# Substitutions in a minibinder against a MEDS domain-containing protein

The surface covered by the binder lay on a MEDS domain-containing protein from Microbacterium. It comprised a helix near the amino terminus, bearing acidic and aromatic side chains, together with part of a strand and several neighboring loops.

Target sequence: MTDVWADISSEFLHFYPRGRRLLAVAGANAERSRQAADDLLSALTASGQQVVREHSPDGDEVELRAAVTAFREGPKSDDILLVSGPSALLGERARGMWNYAVWQLAGDEPPHTVAGSIVDVTDPAHPARRFADYCALPSSYGA

The starting design was a minibinder of 65 residues: NISEEEKEKLLSRLKEIIKERADEEEAEFVFEMVKYYFEKFASHGYTFEEIERLLYNFVENWLSR

Here is the predicted structure of the unmutated complex.
């Protein structure tokens, strides 16, 4: 019965233990992505990570690329850039920006299998990872 | 539970698929992820057939990024 955000944080850090790393939280509802990313931020901070936190309400590619470039060109560190936003963050033009991505969904919203984790937040007090959704072929969830 | 023989056969097949589609550095990274997710899916009670399907889909999704 592990806290889902602690589980995802641990998994991310396992694969990306050092360097300036980029992490996205996306979904059909950008504000819900913001809330989910704040929960993930808490888990990362509890693990001792330094996190630069951004929210992209529209998922504008030009703005995203500028923010990612500025972060990558920053001083050498083990900082994490954590960006939340709409489904556009995992669209064809943006999905390559991230080391790891989380898709949050509620109700009957479809999953986005490009993400490394899918979290059902229909009940925000009891978020749950959904592994079975990885059985499907990649969604054509576009920008 | 899943036998070590079944696990090793699946991992070998996935390793070969990854090596055909990725350079050495990416292949090593993706294969480490495959090993990690195998254990994660097994700990969540998925059957070997389900894990096999999940891991093939994971590899395809990753390599198509």
């Amino acid at each position: 019965m592990t806290d889902v955000w602690a589980d995802i944080s641990s998994e991310f850090l396992h694969f990306y233990p050092r360097g300036r790393r980029l992490l996205a939280v996306a979904g059909a509802n950008a504000e819900r992505s913001r809330q989910a990313a704040d929960d993930l931020l808490s888990a990362l901070t509890a693990s001792g990570q330094q996190v630069v936190r951004e929210h992209s309400p529209d998922g504008d590619e030009v703005e995203l690329r500028a923010a990612v470039t500025a972060f990558r060109e920053g001083p050498k560190s083990d900082d994490i850039l954590l960006v939340s936003g709409p489904s556009a963050l995992l669209g064809e033009r943006a999905r390559g920006m991230w080391n790891y991505a989380v898709w949050q969904l509620a109700g009957d919203e479809p999953p986005h299998t490009v993400a490394g984790s899918i979290v059902d937040v229909t009940d925000p007090a009891h978020p749950a990872r959904r592994f079975a959704d990885y059985c499907a072929l990649p969604s054509s969830y576009g920008a | 539970n899943i036998s070590e023989e079944e696990k090793e056969k699946l991992l070998s097949r996935l390793k070969e698929i990854i090596k055909e589609r990725a350079d050495e550095e990416e292949a090593e990274f993706v294969f480490e992820m495959v090993k990690y997710y195998f254990e994660k899916f097994a700990s969540h009670g998925y059957t070997f057939e389900e894990i096999e399907r999940l891991l093939y889909n994971f590899v395809e999704n990753w390599l198509s990024r």

All structures and outcomes described here were computed predictions, and none was measured in a laboratory. Each round altered the working design, meaning the best design up to that point. The starting design could not be placed on the target with confidence.

## Round 1: tyrosine 37 to tryptophan and arginine 65 to tyrosine

This pair was expected to give a weaker binder and was not kept. It enlarged a ring in the binder's second helix and removed a charged side chain from its tail. Neither design had a reliable placement, so contacts could not explain the difference.

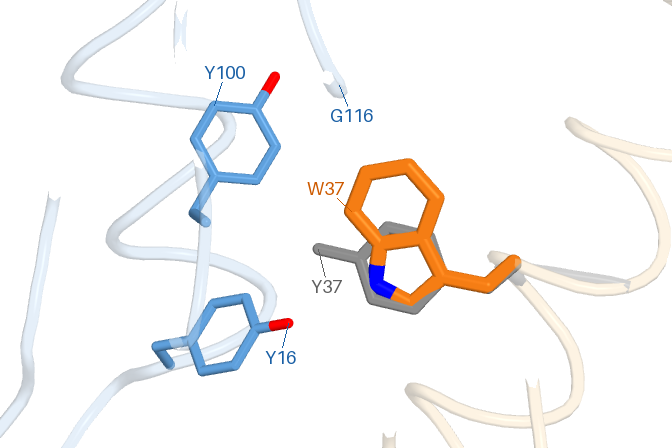
Tyrosine 37 to tryptophan near target Tyr16, Tyr100 and Gly116, with the old binder laid onto the new pose (old side chain gray, new orange, target residues blue). Each close-up shows one of several predicted models, with close polar atoms joined by dashes; the text goes by what most predictions agree on, which may be fewer bonds.

## Round 2: tryptophan 62 to arginine

The arginine variant was expected to be a stronger binder and became the working design. Arg62, in the third helix, only grazed target Tyr16, and the tryptophan had no trustworthy position for comparison. So slight a contact did not account for the gain.

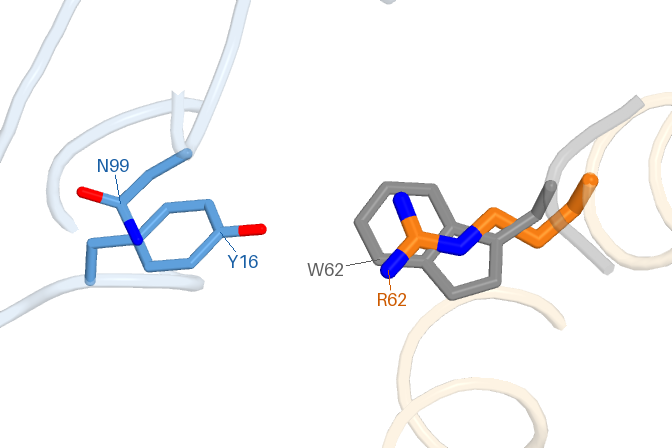
Tryptophan 62 to arginine, with target Tyr16 and Asn99.

## Round 3: lysine 40 to asparagine and tyrosine 46 to tryptophan

A far weaker binder was expected from these substitutions, and both were discarded. Lys40, in the second helix, had formed salt bridges with target Asp7 and Glu11 and rested against Phe131, despite the nearby positive charge of Arg129. Binder loop residue Tyr46 had only brushed Phe131.

The variant could no longer be placed reliably. Asparagine cannot form salt bridges, which offered a plausible cause, although the bulkier tryptophan may have contributed.

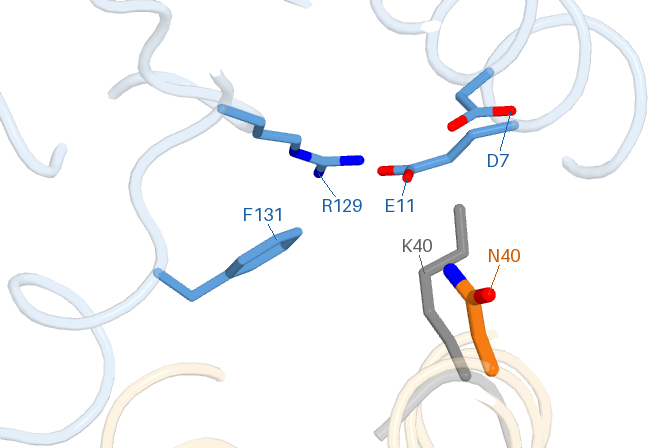
Lysine 40 to asparagine, with target Asp7, Glu11, Arg129 and Phe131.

## Round 4: phenylalanine 29 to histidine and leucine 54 to methionine

The resulting design was expected to be a far stronger binder, and both substitutions were carried forward. In the second helix, Phe29 had lain against target Phe15 and Tyr16. Histidine, whose ring carries polar nitrogens, kept the Tyr16 contact and hydrogen-bonded to the Phe15 backbone.

In the third helix, Leu54 had touched target Tyr134 and Cys135, and the longer, more flexible methionine reached Phe131 as well. Either new interaction, or both, could have produced the gain.

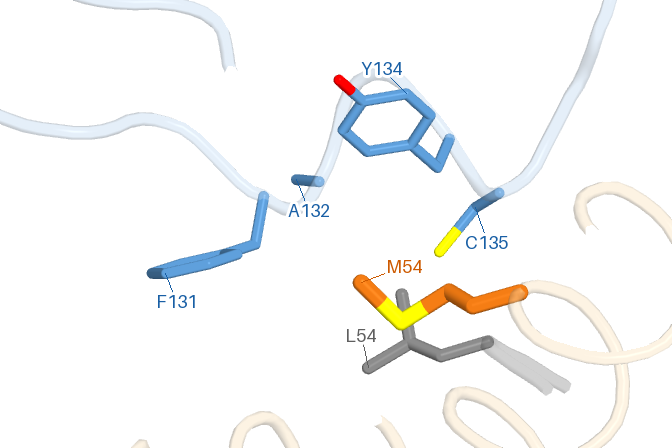
Leucine 54 to methionine, with target Phe131, Ala132, Tyr134 and Cys135.

## Round 5: glutamate 32 to phenylalanine and tyrosine 46 to leucine

A stronger binder was predicted, and this pair joined the working design. Glu32, in the second helix, had lacked a steady partner, whereas phenylalanine settled against target His14 and Phe15. In the binder's loop, Leu46 preserved the contact with target Phe131 but gave up the tyrosine's packing and backbone hydrogen bond with Ala132.

Along the third helix, Asn57 switched its hydrogen bond from the backbone of target Tyr134 to that of Thr113. Binder Asn61 met target Val114, Arg62 bonded to the target's Asn99 backbone, and Met54 left target Cys135. The added aromatic packing may have helped, but its share could not be separated.

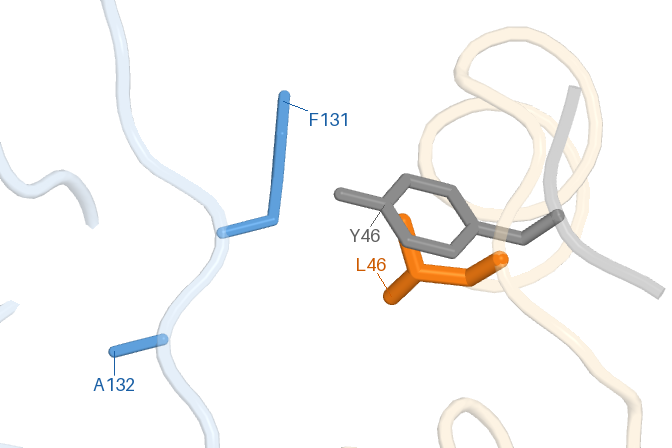
Tyrosine 46 to leucine, with target Phe131 and Ala132.

## Round 6: tyrosine 37 to phenylalanine and leucine 46 to methionine

Together these were expected to make a weaker binder and were set aside. Tyr37 had packed against target Glu11 and Phe15 and hydrogen-bonded to Glu11. Phenylalanine touched target Phe15 and Tyr100 but had no hydroxyl to offer Glu11. Since Met46 retained the contact with target Phe131, the missing hydroxyl was the likelier, though unproven, cause.

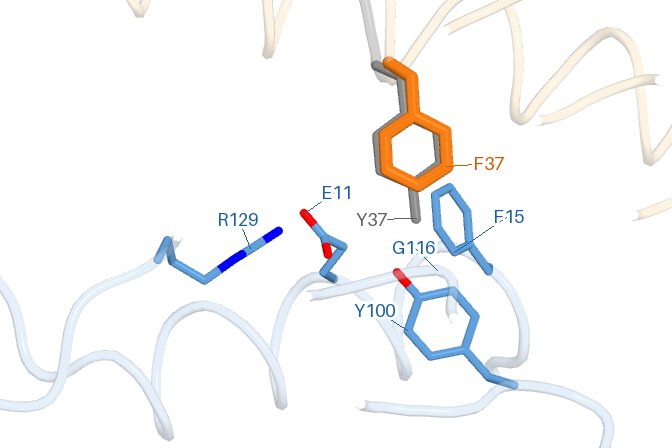
Tyrosine 37 to phenylalanine, with target Glu11, Phe15 and Tyr100.

## Round 7: tyrosine 37 to serine

With serine, the design was expected to be a far weaker binder and was dropped. The short side chain lost target Glu11 and scarcely reached Phe15. Binder Tyr36 and Lys40 also lost their bonds to Glu11, and His29 its packing against Phe15, although Met33 gained target Tyr16. A hydroxyl apparently did little without a ring to carry it toward the target.

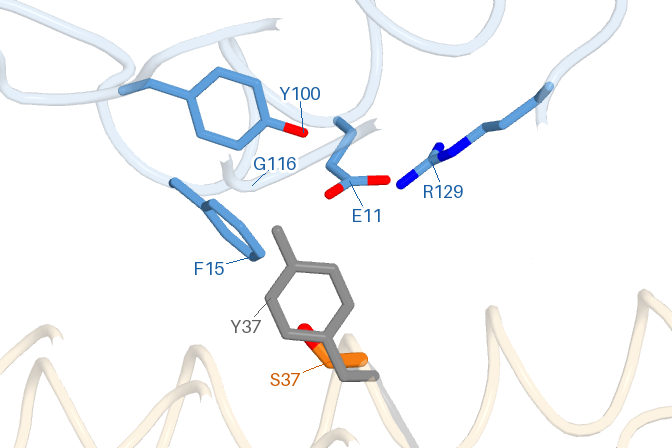
Tyrosine 37 to serine, with target Glu11, Phe15 and Tyr100.

## Round 8: histidine 44 to leucine and asparagine 57 to glutamine

The prediction was for a weaker binder, so the working design stood. Leu44, in the second helix, touched target Phe131 as histidine had. Gln57, one methylene longer than asparagine, lay against target Tyr134 instead of bonding to the Thr113 backbone. Binder Asn61 also lost target Thr113 and Val114, and Leu46 lost target Phe131. Poorer attachment to these loops may have explained the decline.

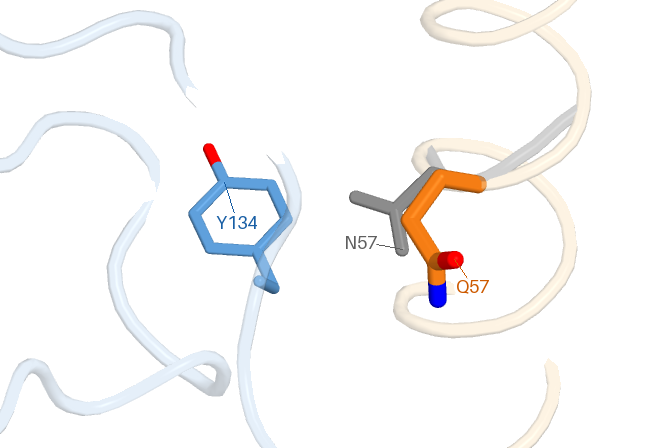
Asparagine 57 to glutamine near target Tyr134, with the old binder laid onto the new pose.

## Round 9: tyrosine 36 to asparagine and asparagine 57 to leucine

This variant was expected to be a far weaker binder and was rejected. Tyr36, in the second helix, had hydrogen-bonded to target Glu11 while lying against Glu11, His14 and Phe15. Asparagine lacked that reach and aromatic surface, and the Leu57 side chain could not bond to target Thr113. No dependable placement remained, and either loss could have been responsible.

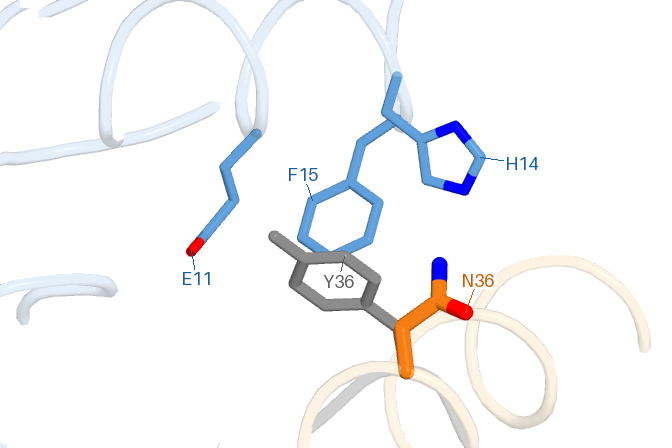
Tyrosine 36 to asparagine near target Glu11, His14 and Phe15, with the variant laid onto the earlier design's pose.

## Round 10: serine 64 to asparagine

Predicted binding was essentially unchanged, and serine was retained. Neither side chain, at the end of the third helix, engaged the target steadily. A new contact between binder Leu46 and target Ala132 brought no evident benefit.

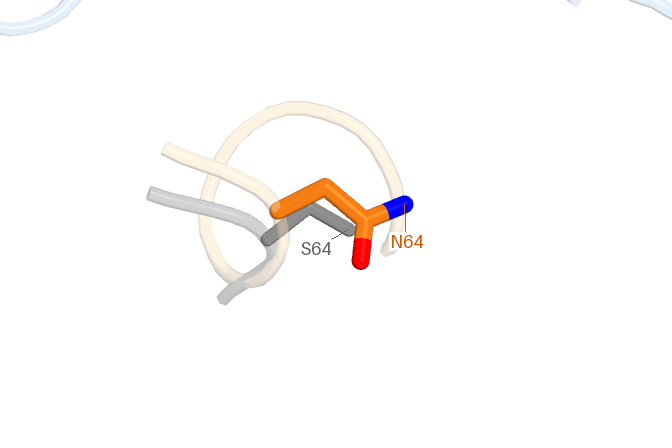
Serine 64 to asparagine, with no target residue close enough to be drawn.

## Round 11: tyrosine 37 to lysine

Lysine was expected to yield a far weaker binder and was not adopted. It formed a salt bridge with target Glu11 and a hydrogen bond to the Gly116 backbone, but brought positive charge close to Arg129. The tyrosine's packing disappeared, as did the bonds from binder Tyr36 and Lys40 to Glu11 and the packing of His29 against target Phe15. The new salt bridge seemingly cost more than it supplied.

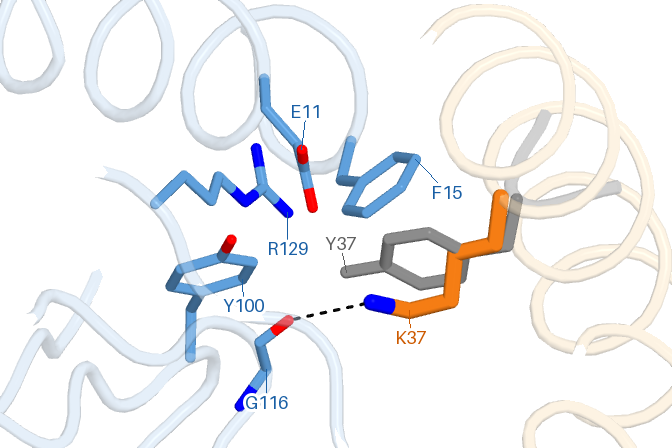
Tyrosine 37 to lysine, with target Glu11, Phe15, Gly116 and Arg129.

## Round 12: tyrosine 37 to arginine

Arginine likewise gave what was expected to be a far weaker binder, and tyrosine stayed. It made the same bonds as lysine and also approached target Arg129. Binder Tyr36 and Lys40 again lost their bonds to target Glu11, and Lys40 left target Phe131. A positive charge here appeared to compete with its own neighbors for the glutamate.

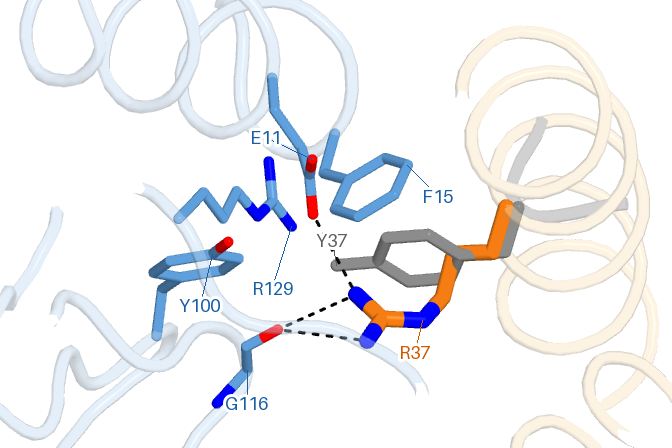
Tyrosine 37 to arginine, with target Glu11, Phe15, Gly116 and Arg129.

## Round 13: tyrosine 36 to methionine and arginine 62 to proline

A far weaker binder was predicted, and neither substitution was kept. Methionine could not reproduce the tyrosine's hydrogen bond to target Glu11. Proline removed a side chain that by now bonded to target Tyr16 and the Asn99 backbone, and it may also have distorted the third helix. The variant's placement was too uncertain to distinguish these effects.

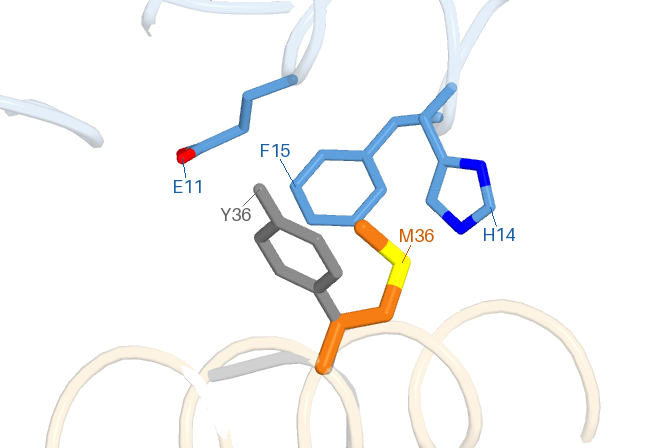
Tyrosine 36 to methionine near target Glu11, His14 and Phe15, with the variant laid onto the earlier design's pose.

## Round 14: phenylalanine 58 to leucine

The leucine variant was expected to be a weaker binder and was discarded. Neither residue at this third-helix position contacted the target consistently. Elsewhere, binder His29 lost its bond to the target's Phe15 backbone, while Tyr37 gained one to target Tyr100. The effect was probably indirect, perhaps arising from packing within the binder.

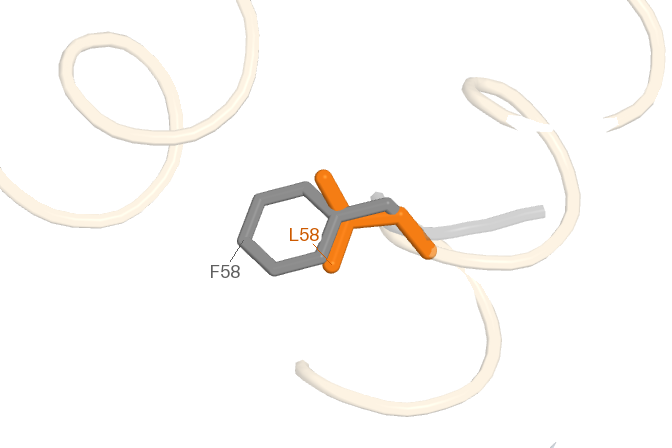
Phenylalanine 58 to leucine, with no target residue close enough to be drawn.

## Round 15: methionine 33 to isoleucine and tyrosine 37 to lysine

This combination was expected to be a far weaker binder and was dropped. Ile33, in the second helix, touched target Phe15 as methionine had. Lys37 bonded only to the target's Gly116 backbone, and binder His29, Tyr36 and Lys40 suffered the same losses as in round 11. Lysine alone had produced a similar decline, which isoleucine did not rescue.

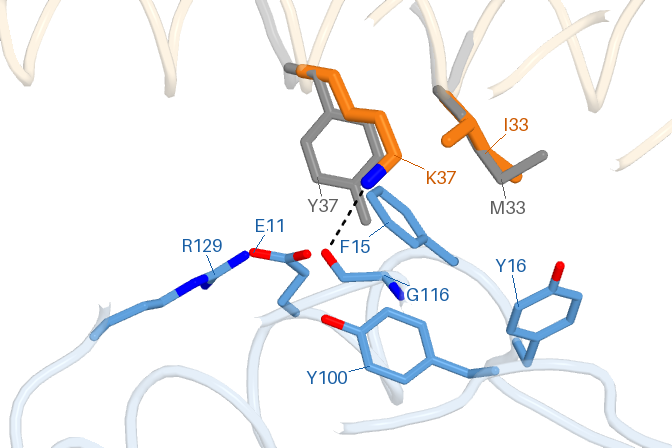
Methionine 33 to isoleucine and tyrosine 37 to lysine, with target Glu11, Phe15, Tyr16 and Gly116.

## Round 16: phenylalanine 32 to tyrosine and asparagine 57 to isoleucine

These substitutions were expected to make a weaker binder, leaving the working design in place. Tyr32 kept the packing against target His14 and Phe15 and added a hydrogen bond to His14. Ile57 touched target Thr113 but could not bond to its backbone.

Binder Asn61 gained a bond to Thr113, Leu46 reached target Ala132, and Met54 traded target Phe131 for Cys135. The lost backbone bond may have outweighed these additions, but neither substitution was tested alone.

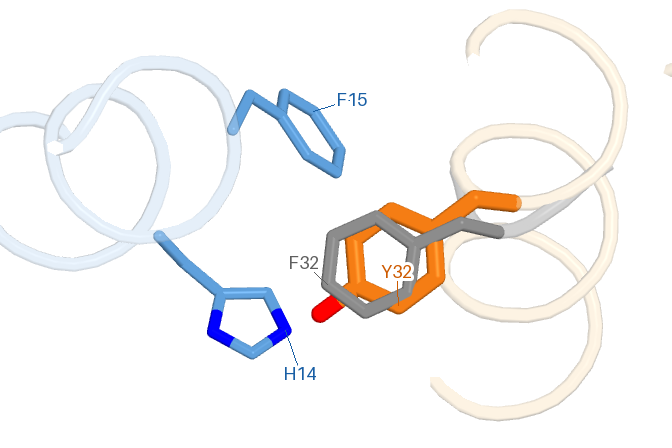
Phenylalanine 32 to tyrosine, with target His14 and Phe15.

## What the predictions favored

The best design emerged in round 5 and carried His29, Phe32, Leu46, Met54 and Arg62. It had a confidently modelled interface and was expected to be a far stronger binder than the starting design.

Final sequence: NISEEEKEKLLSRLKEIIKERADEEEAEHVFFMVKYYFEKFASHGLTFEEIERMLYNFVENRLSR

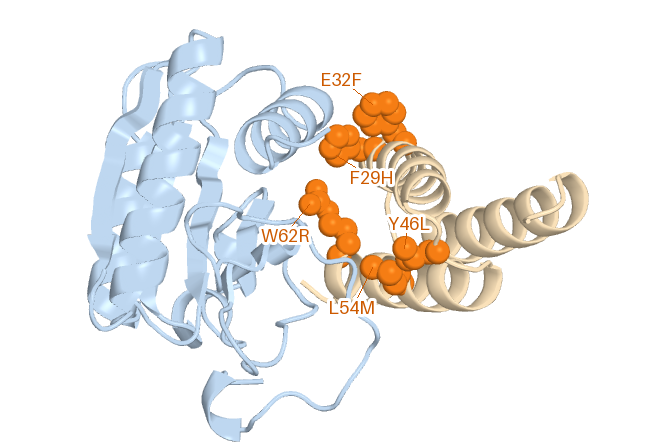
The whole final complex, with the target pale blue, the binder pale orange and side chains that differ from the start as orange spheres.

Against the target's amino-terminal helix, the predictions favored side chains that combined packing with polar bonds. Binder Tyr36, Tyr37 and Lys40 converged on target Glu11, with the lysine also reaching Asp7. Target Phe15 was covered by both tyrosines, a polar ring at binder position 29, an aromatic ring at 32 and a nonpolar side chain at 33.

Among the target's loops, Phe131 was met by the rings and nonpolar chains of binder Phe41, His44, Leu46 and Met54. Polar groups completed the interface: binder Arg53 paired with target Asp133, the short amides of Asn57 and Asn61 bonded to the target's Thr113 backbone, and Arg62 engaged target Tyr16 and Asn99.

The predictions disfavored every variant that replaced binder Tyr37, especially with a small or positive side chain, and also the smaller leucine at 58. Replacing Tyr36, Lys40 or Asn57 appeared unfavorable too, although that evidence came only from paired substitutions.